# A nanobody at the helix and strand of an oxidoreductase

An arginine stood out from a β-strand of the target, offering a binder both a positive charge and a long flank to lie against. Beside it were a threonine-rich helix, a proline-bearing loop and a patch of acidic residues. The target was an SDR family NAD(P)-dependent oxidoreductase from Actinomycetes, possibly a single domain of it, and the binder was a nanobody. All structures and outcomes here came from computation, and none was measured at the bench.

Target sequence: MRLAGRSVLVTGATGGIGGAITHDLARRGCAVIVTGRRQTHVTRLVTELGPPARGLVADLTKPEEIRDLLASADPVDVLVANAGS

Starting nanobody: QVQLVESGGGLVQAGGSLRLSCAASGRTFSINSIGWFRQAQGKEREFVATIFLLDSITYYTNSVKGRFTISRDDATNTVYLQMNSLKPEDTAIYYCAAPVNKRYIPIGEAKKYDYWGQGTQVTVSS

The predicted pose of the binder on its target:
């Protein structure tokens, strides 16, 4: 599957492994959507990546925030579920 | 509701400087960033720079990096765009804008910005 030009949502992106995943996807030409619970951490990662990256601040243990995240995101081609237990 | 009003535009010679202001009023606690966009005649609106209000992190498009600086004055709810070493290609209407969704962190995605000022004209002559 060709990833360049795809919109990729990464959960748990502000953690160590998530950060590495997002940088790698951006290098491959993906439009990365960064998620995390803390605004400052999401903002920092998005500014490191630059456009077309964008961020969504959400607590994925709360169903209403998952619904808001999905409603706010433009179409997503690929989901990388990195948020752990 | 948030209202944004730009000021400080004008005519300047190439190599000169201008400082734009974006004064925010209303429910300013409801916004988390202020972005600057510009639109030259006959062109699409383009992203210039943004500041995130919680931690003052900034991001600049490559064509203005090193020449433009965003600063803020929380006492007056005003964000400034200091524009140095201006070039004729910087000629445009400059807009400040803010998204309404505090959970969304757009950089340069104009469609995700909900509050817009009226714009201020910057003209750089050679």
């Amino acid at each position: 599957m060709r990833l360049a030009g795809r919109s990729v949502l990464v959960t748990g992106a502000t953690g160590g492994i998530g950060g590495a995943i997002t940088h790698d996807l951006a290098r491959r030409g993906c439009a990365v959507i960064v998620t995390g619970r803390r605004q400052t951490h999401v903002t920092r990662l998005v500014t490191e990546l630059g456009p077309p990256a964008r961020g969504l601040v959400a607590d994925l243990t709360k169903p209403e925030e998952i619904r808001d995240l999905l409603a706010s995101a433009d179409p997503v081609d690929v989901l990388v579920a990195n948020a752990g237990s | 509701q948030v209202q944004l009003v730009e000021s400080g535009g004008g005519l300047v010679q190439a190599g000169g400087s201008l400082r734009l202001s974006c004064a925010a009023s209303g429910r300013t606690f409801s916004i988390n960033s202020i972005g600057w966009f510009r639109q030259a005649q006959g062109k699409e609106r383009e992203f210039v720079a943004t500041i995130f209000l919680l931690d003052s992190i900034t991001y600049y498009t490559n064509s203005v990096k090193g020449r433009f600086t965003i600063s803020r004055d929380d006492a007056t709810n005003t964000v400034y765009l200091q524009m140095n070493s201006l070039k004729p290609e910087d000629t445009a209407i400059y807009y400040c804008a803010a998204p309404v969704n505090k959970r969304y962190i757009p950089i340069g995605e104009a469609k995700k910005y909900d509050y817009w000022g009226q714009g201020t004209q910057v003209t750089v002559s050679s």

Residues are numbered sequentially along each chain, without an antibody numbering scheme. At the start, the binder's CDR2 covered the target helix from Q39 to T47. Its CDR3 paired with the target strand from R54, that prominent arginine, to V57, and reached the target's E65, S72 and D74. Each design edited the best binder so far, the incumbent, and was compared with it.

## 1. F52→L

The CDR2 edit F52→L gave a far poorer predicted binder and was discarded. The phenylalanine had rested on target T43 and T47, whereas with leucine no reliable complex emerged. A broad aromatic face probably covered these threonines in a way that a smaller, branched side chain could not.

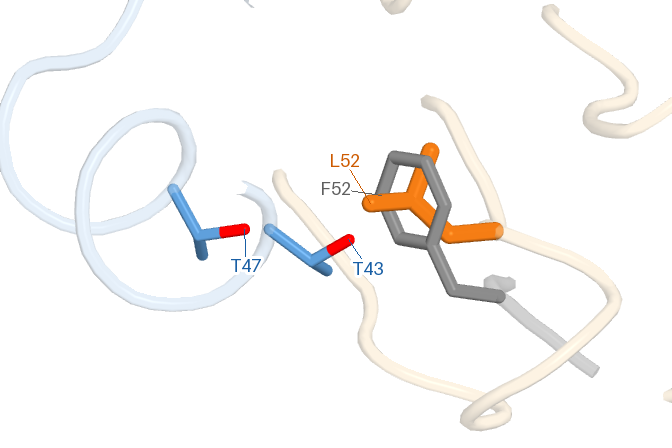
F52→L beside target T43 and T47, with the old side chain gray, the new one orange and target residues blue. The close-ups each come from a single predicted structure, whose polar contacts are dashed; a bond that most other predictions lack is treated as absent in the text.

## 2. I107→M

With I107→M in CDR3, the modelled interaction got stronger, and this design became the incumbent. Methionine kept isoleucine's contacts with target V46, T47 and P51 and added G50. Binder framework residue F47 also settled against P51, although binder I105 lost touch with target V57. A flexible, unbranched chain may have fitted the end of the helix more closely.

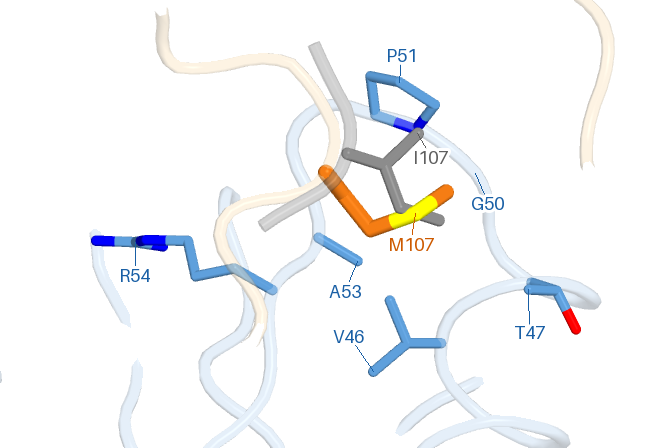
I107→M near target V46, T47, G50 and P51.

## 3. D55→P

D55→P in CDR2 left predicted binding about the same and was not kept. Aspartate had lain against target T40, and proline spread onto T43 and R44 as well. Binder K102 gained a backbone hydrogen bond to target Q39 and binder I105 met target V46, while binder L54 left Q39. The rearrangement brought no clear net benefit.

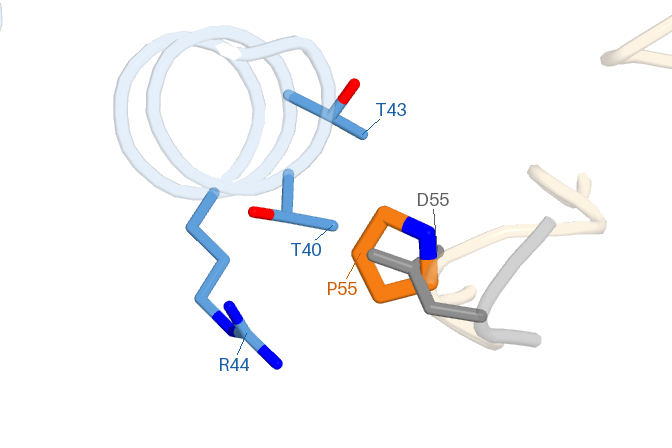
D55→P beside target T40, T43 and R44.

## 4. G108→D

The calculation favored G108→D in CDR3, which joined M107 in the incumbent. Glycine had made no lasting contact, but aspartate leaned on target P51, while binder M107 drew away from target G50. No salt bridge appeared, so the gain may have come from covering the proline or from restraining a flexible loop.

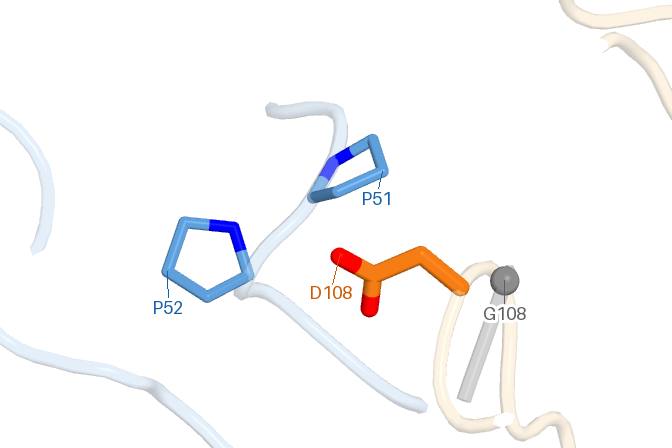
G108→D near target P51 and P52.

## 5. L54→F, Y59→D and R103→L

Together, L54→F, Y59→D and R103→L were predicted to bind far worse, and the incumbent stood. No dependable pose remained. In CDR2, L54 had touched target Q39 and T40, and Y59 had covered target T47, G50 and P51. In CDR3, R103 had formed a backbone hydrogen bond with target V57 and salt bridges with E65 and D68. Leucine could not replace that charge pairing, but this design could not apportion the loss among its edits.

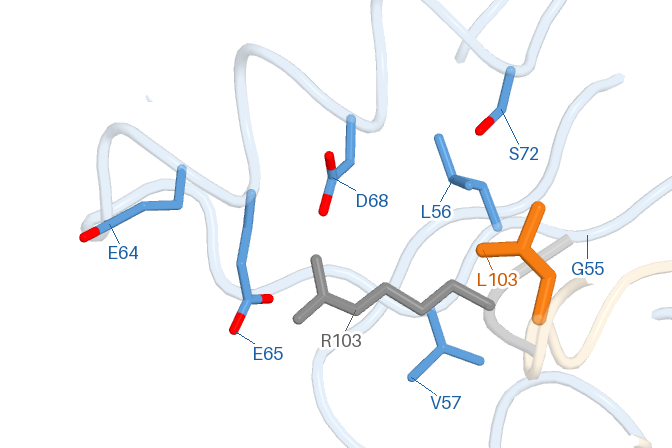
R103→L near target V57, E65 and D68, with the variant laid onto the earlier design's pose.

## 6. L54→F, T58→V and I105→S

The combination of L54→F, T58→V and I105→S was strongly disfavored by the calculation and was dropped. Its placement on the target was uncertain. Binder T58 had only grazed target T47, but I105 had nestled against target V42, T43 and G55, pairing its backbone with G55. A small, polar serine would fill that space poorly, though either CDR2 edit could also have contributed.

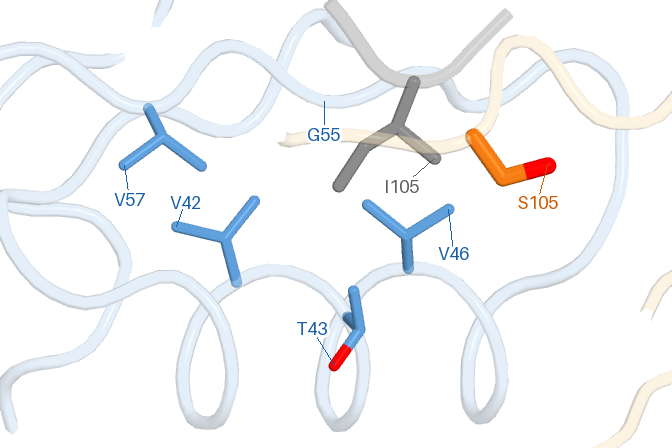
I105→S near target V42, T43 and G55, with the variant laid onto the earlier design's pose.

## 7. D55→P

Made on the incumbent that now carried D108, D55→P again left the modelled interaction essentially unchanged and was not retained. Proline gave up aspartate's hydrogen bond to target T43 and lay across T40, T43 and R44. Binder K102 again bonded to target Q39, and binder L54 slipped off target T40. Wider packing seemed roughly to repay what was lost.

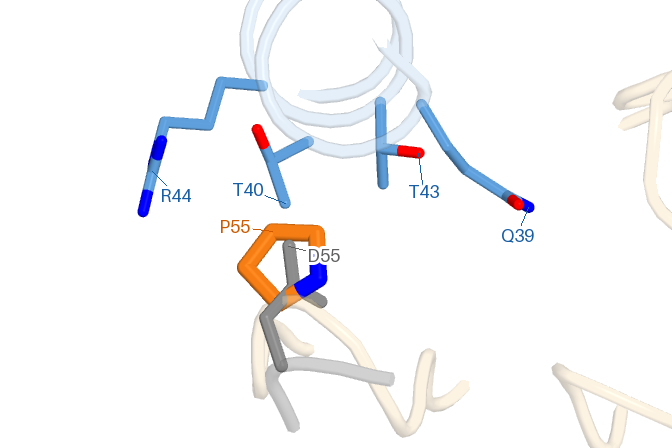
D55→P among target Q39, T40, T43 and R44.

## 8. Y59→I, R103→M and D108→E

Y59→I, R103→M and D108→E made a much poorer predicted binder, which was set aside. The complex could not be modelled with confidence. Both Y59 and D108 of the binder had touched target P51, so that patch was altered from two sides. Methionine kept much of arginine's length but offered no charge to target E65 and D68. Any of these edits might have mattered.

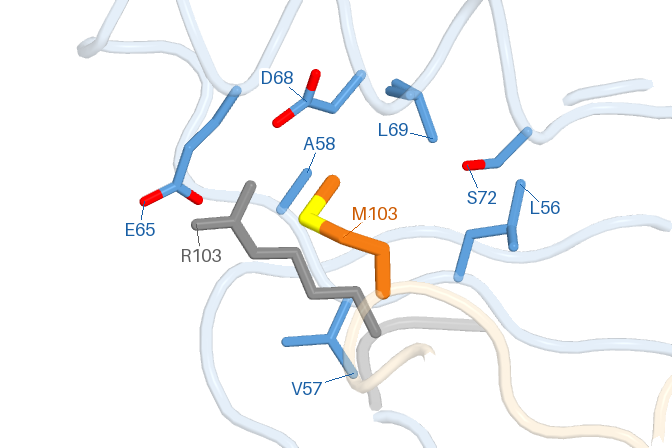
R103→M near target V57, E65 and D68.

## 9. R103→I

On its own, R103→I was predicted to be very harmful and was rejected. No credible pose survived, so replacing this arginine could be enough to undo the modelled interface. Leucine, methionine and isoleucine here had all accompanied large losses, suggesting that nonpolar packing on target V57 could not substitute for a positive charge reaching E65 and D68.

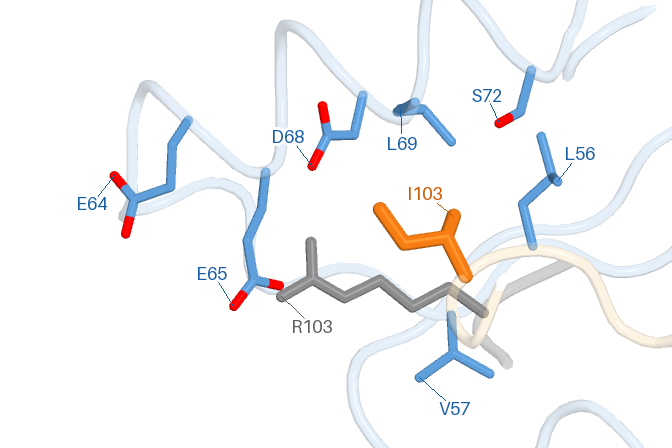
R103→I near target V57, E65 and D68.

## 10. D55→G, V100→L and Y104→L

The modelled interaction got much weaker with D55→G, V100→L and Y104→L, and none was kept. The binder no longer had a well-defined position. Its V100 had made no steady target contact, but Y104 had spread over target L56, S72 and A73. Losing that ring was a plausible cause, although glycine could also have loosened CDR2, and the effects were not separated.

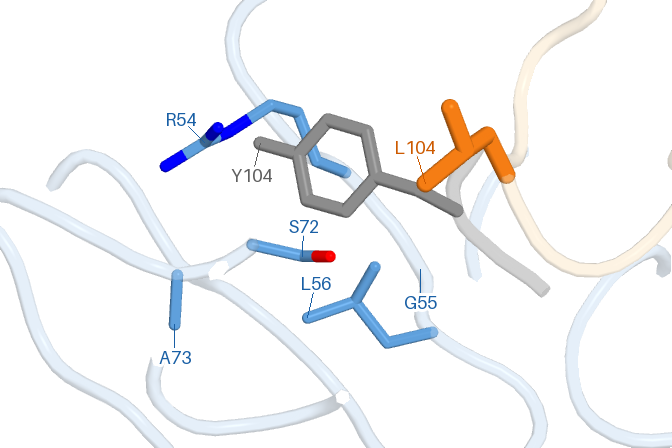
Y104→L near target L56, S72 and A73.

## 11. L54→K

L54→K was predicted to be harmless but no help, so the incumbent stayed. Lysine only brushed target Q39 and T40, where leucine had packed. Binder D55 exchanged packing on T40 for a hydrogen bond to it, and binder I105 left target V42. Leucine's contacts at this end of the helix appeared to contribute little.

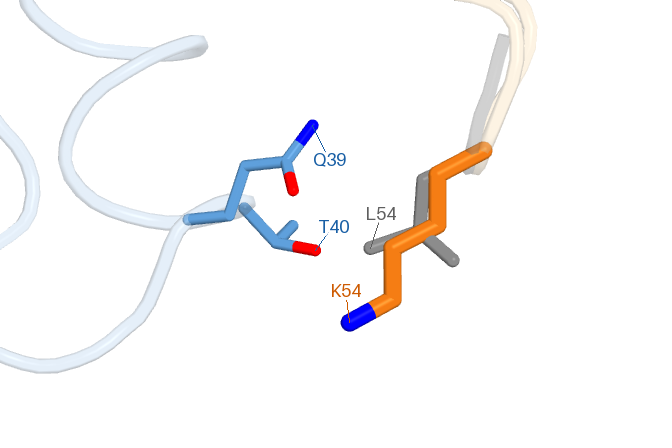
L54→K beside target Q39 and T40.

## 12. N32→S

The CDR1 edit N32→S made no appreciable difference to predicted binding and was not adopted. Asparagine and serine each barely reached target Q39, as suited an exchange of small polar residues at the rim.

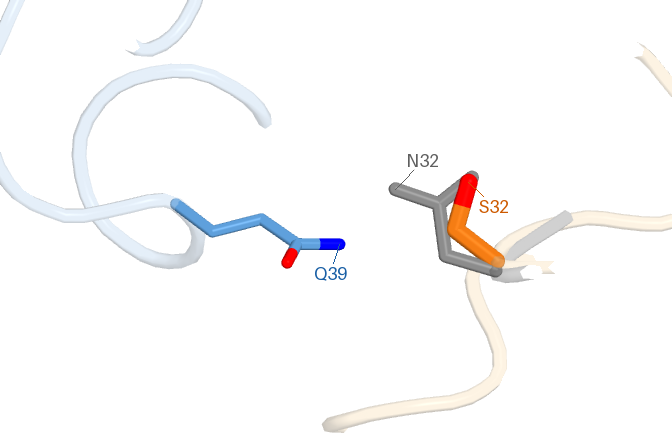
N32→S near target Q39.

## 13. D55→L, E109→K and K112→N

A design bearing D55→L, E109→K and K112→N was predicted to bind far worse and was discarded. Leucine still touched target T40 but could not hydrogen-bond to T43. Reversing the charge at binder position 109 removed the salt bridge with target R54. Asparagine at 112 merely skimmed R54, losing lysine's salt bridge with target D74 and hydrogen bond to the S72 backbone.

Elsewhere, binder F47, Y59 and N101 lost contacts with target P51, T47 and S72, respectively, while binder M107 regained target G50. Broken charge pairing was a likely contributor, though no edit was isolated.

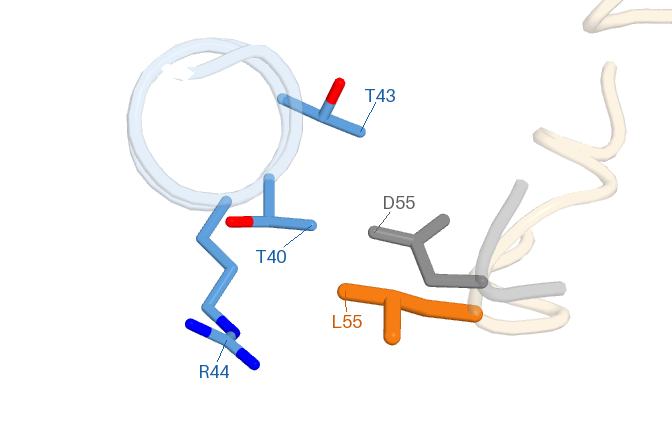
D55→L beside target T40, T43 and R44.

## 14. M107→I

The reversion M107→I was disfavored by the calculation, so methionine remained. Isoleucine touched target T47 as well as V46 and P51, and binder Y104 and I105 gained contacts with target R54 and V46, respectively. However, binder F47 left target P51, E109 stopped packing on target R54, and K112 lost its bond to target S72. As in design 2, methionine's advantage seemed to involve how its neighbors sat.

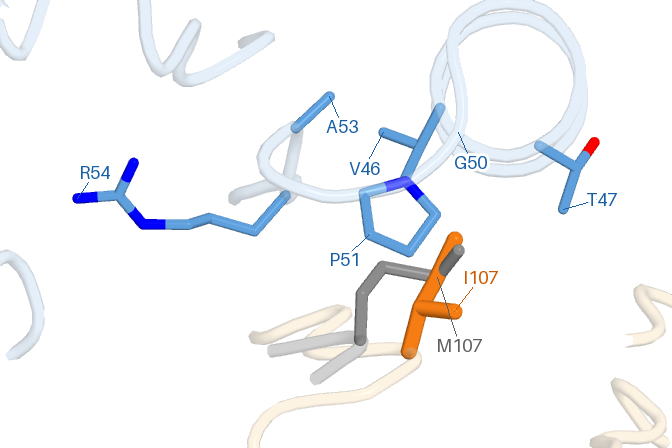
M107→I near target V46, T47 and P51.

## 15. N32→D, I105→V and K112→G

Predicted binding fell sharply with N32→D, I105→V and K112→G, and the design was dropped. No trustworthy pose was found. Binder N32 had been peripheral, but valine shortened the side chain lodged by target V42, T43 and G55, and glycine removed the one reaching target S72 and D74. The two CDR3 edits were the likelier causes, in unknown proportion.

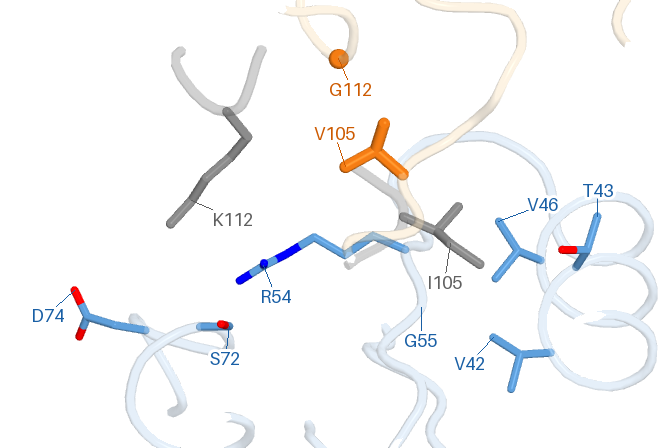
I105→V and K112→G near target V42, T43, G55, S72 and D74.

## 16. K112→E

K112→E alone produced a poorer predicted binder and was not kept. Glutamate held no steady target contact, forfeiting lysine's links to target S72 and D74. Binder R103 now touched S72 but lost its backbone bond with target V57. Binder N101 and F47 let go of target S72 and P51, while I105 gained target V46. Repulsion from D74 was one possible explanation.

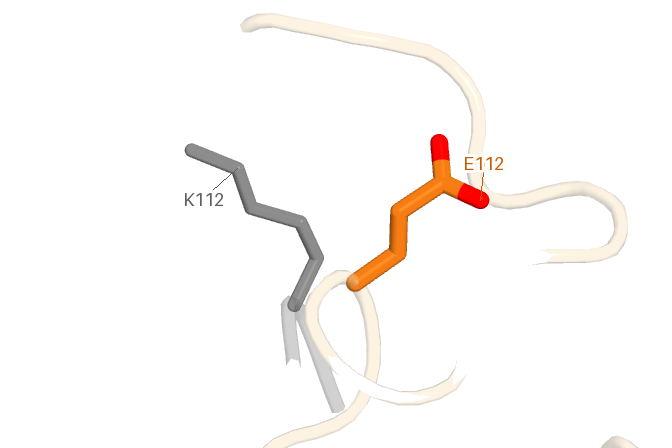
K112→E with the old binder laid onto the new pose and no target residue close enough to be drawn.

## 17. K112→Q

With K112→Q the modelled interaction also got weaker, and lysine stayed. Glutamine likewise failed to engage the target, and the same contacts of binder F47, N101 and R103 disappeared. New contacts from binder Y104 to the target D74 backbone and from I105 to target V46 did not compensate. Since glutamine is neutral, repulsion could not explain both results; more likely, lysine helped to seat CDR3.

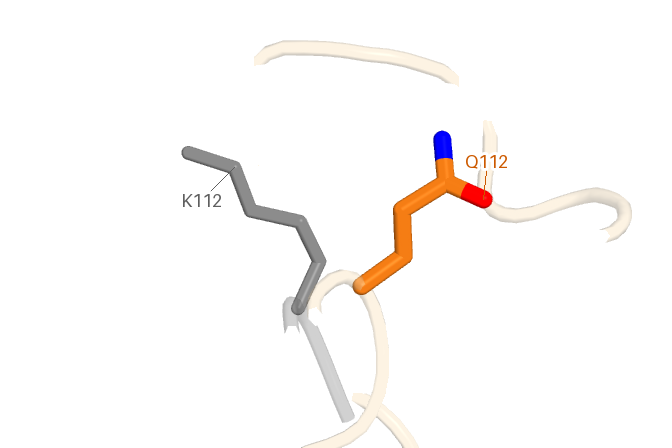
K112→Q with the old binder laid onto the new pose and no target residue near enough to appear.

## 18. Y59→N, N101→D and I105→V

The edits Y59→N, N101→D and I105→V were predicted to be very harmful as a set and were rejected. The pose became unreliable. They removed the ring over target T47, G50 and P51, charged the residue that had hydrogen-bonded to target S72, and trimmed the side chain beside target V42. Every design altering binder Y59 or I105 had fared badly, but always with other edits present.

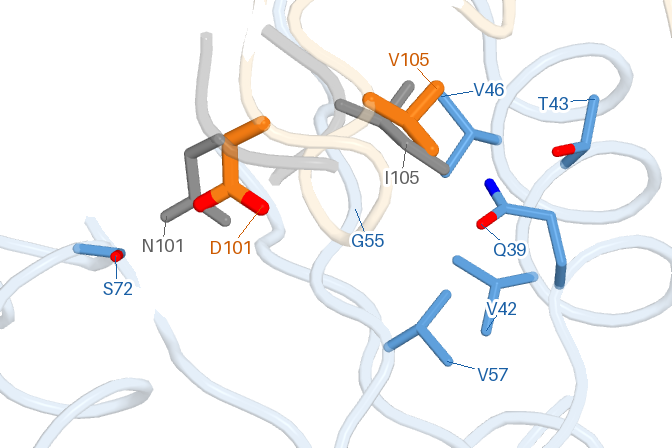
I105→V and N101→D near target V42, T43, G55 and S72.

## 19. F52→W, D55→P and P106→T

With F52→W, D55→P and P106→T, the nanobody was predicted to bind better and became the incumbent. Tryptophan kept an aromatic face on target T43 and hydrogen-bonded to T47, which phenylalanine's ring could not do. Proline again covered target T40, T43 and R44. Threonine at 106 made no steady contact, where proline had grazed target R54.

Binder L54 traded packing on target T40 for a backbone hydrogen bond to Q39, and binder I105 added target V46 and V57. The binder lost N101's bond to target S72 and K112's salt bridge with target D74. Because D55→P alone had been neutral, tryptophan was an attractive explanation, but P106→T or the combination could equally have been responsible.

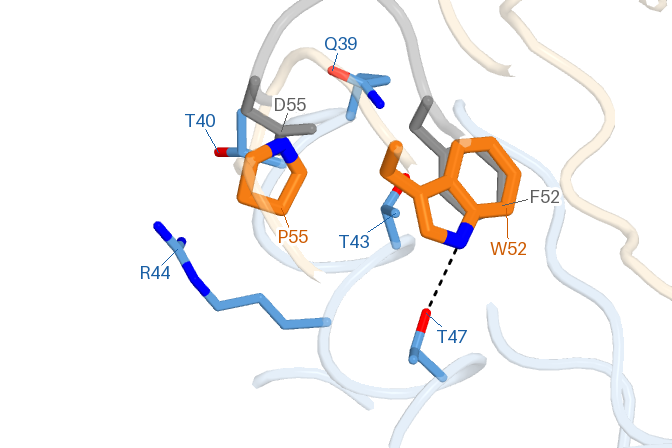
D55→P and F52→W along target T40, T43, R44 and T47.

## What the predictions favored

Design 19 was the best overall, a far better predicted binder than the start, with a confidently modelled interface. It carried F52→W, D55→P, P106→T, I107→M and G108→D.

Final nanobody: QVQLVESGGGLVQAGGSLRLSCAASGRTFSINSIGWFRQAQGKEREFVATIWLLPSITYYTNSVKGRFTISRDDATNTVYLQMNSLKPEDTAIYYCAAPVNKRYITMDEAKKYDYWGQGTQVTVSS

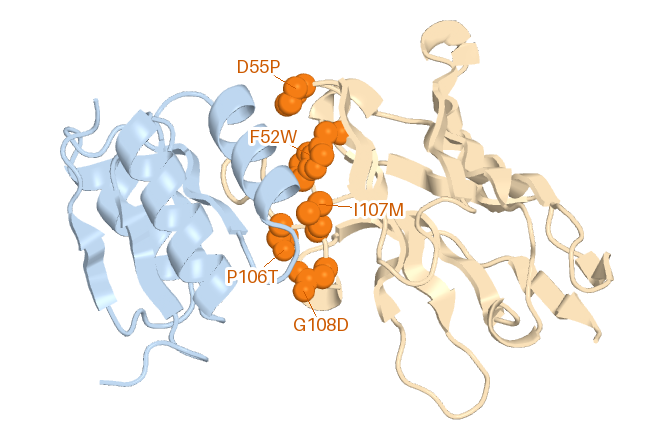
The final complex, with the target pale blue, the binder pale orange and side chains that differ from the start as orange spheres.

On the target helix, the predictions favored an aromatic residue at binder position 52, over T43 and T47. Around target P51 they favored methionine at 107 and aspartate at 108, alongside binder F47 and Y59. Binder positions 32, 54 and 55 each tolerated a single substitution.

Along the target strand, binder R103 and I105 paired their backbones with V57 and G55. Position 103 called for a long, positive side chain directed at target E65. Lysine was preferred at binder position 112, where its bond to the target S72 backbone persisted even without the salt bridge. Evidence from combined edits only also supported keeping the binder's aromatic Y59 and Y104, its bulky, nonpolar I105, and its acidic E109 opposite target R54.

The clearest edits to avoid, by these predictions, were shrinking binder position 52 to leucine, making 103 nonpolar, returning 107 to isoleucine, and neutralizing or reversing the charge at 112.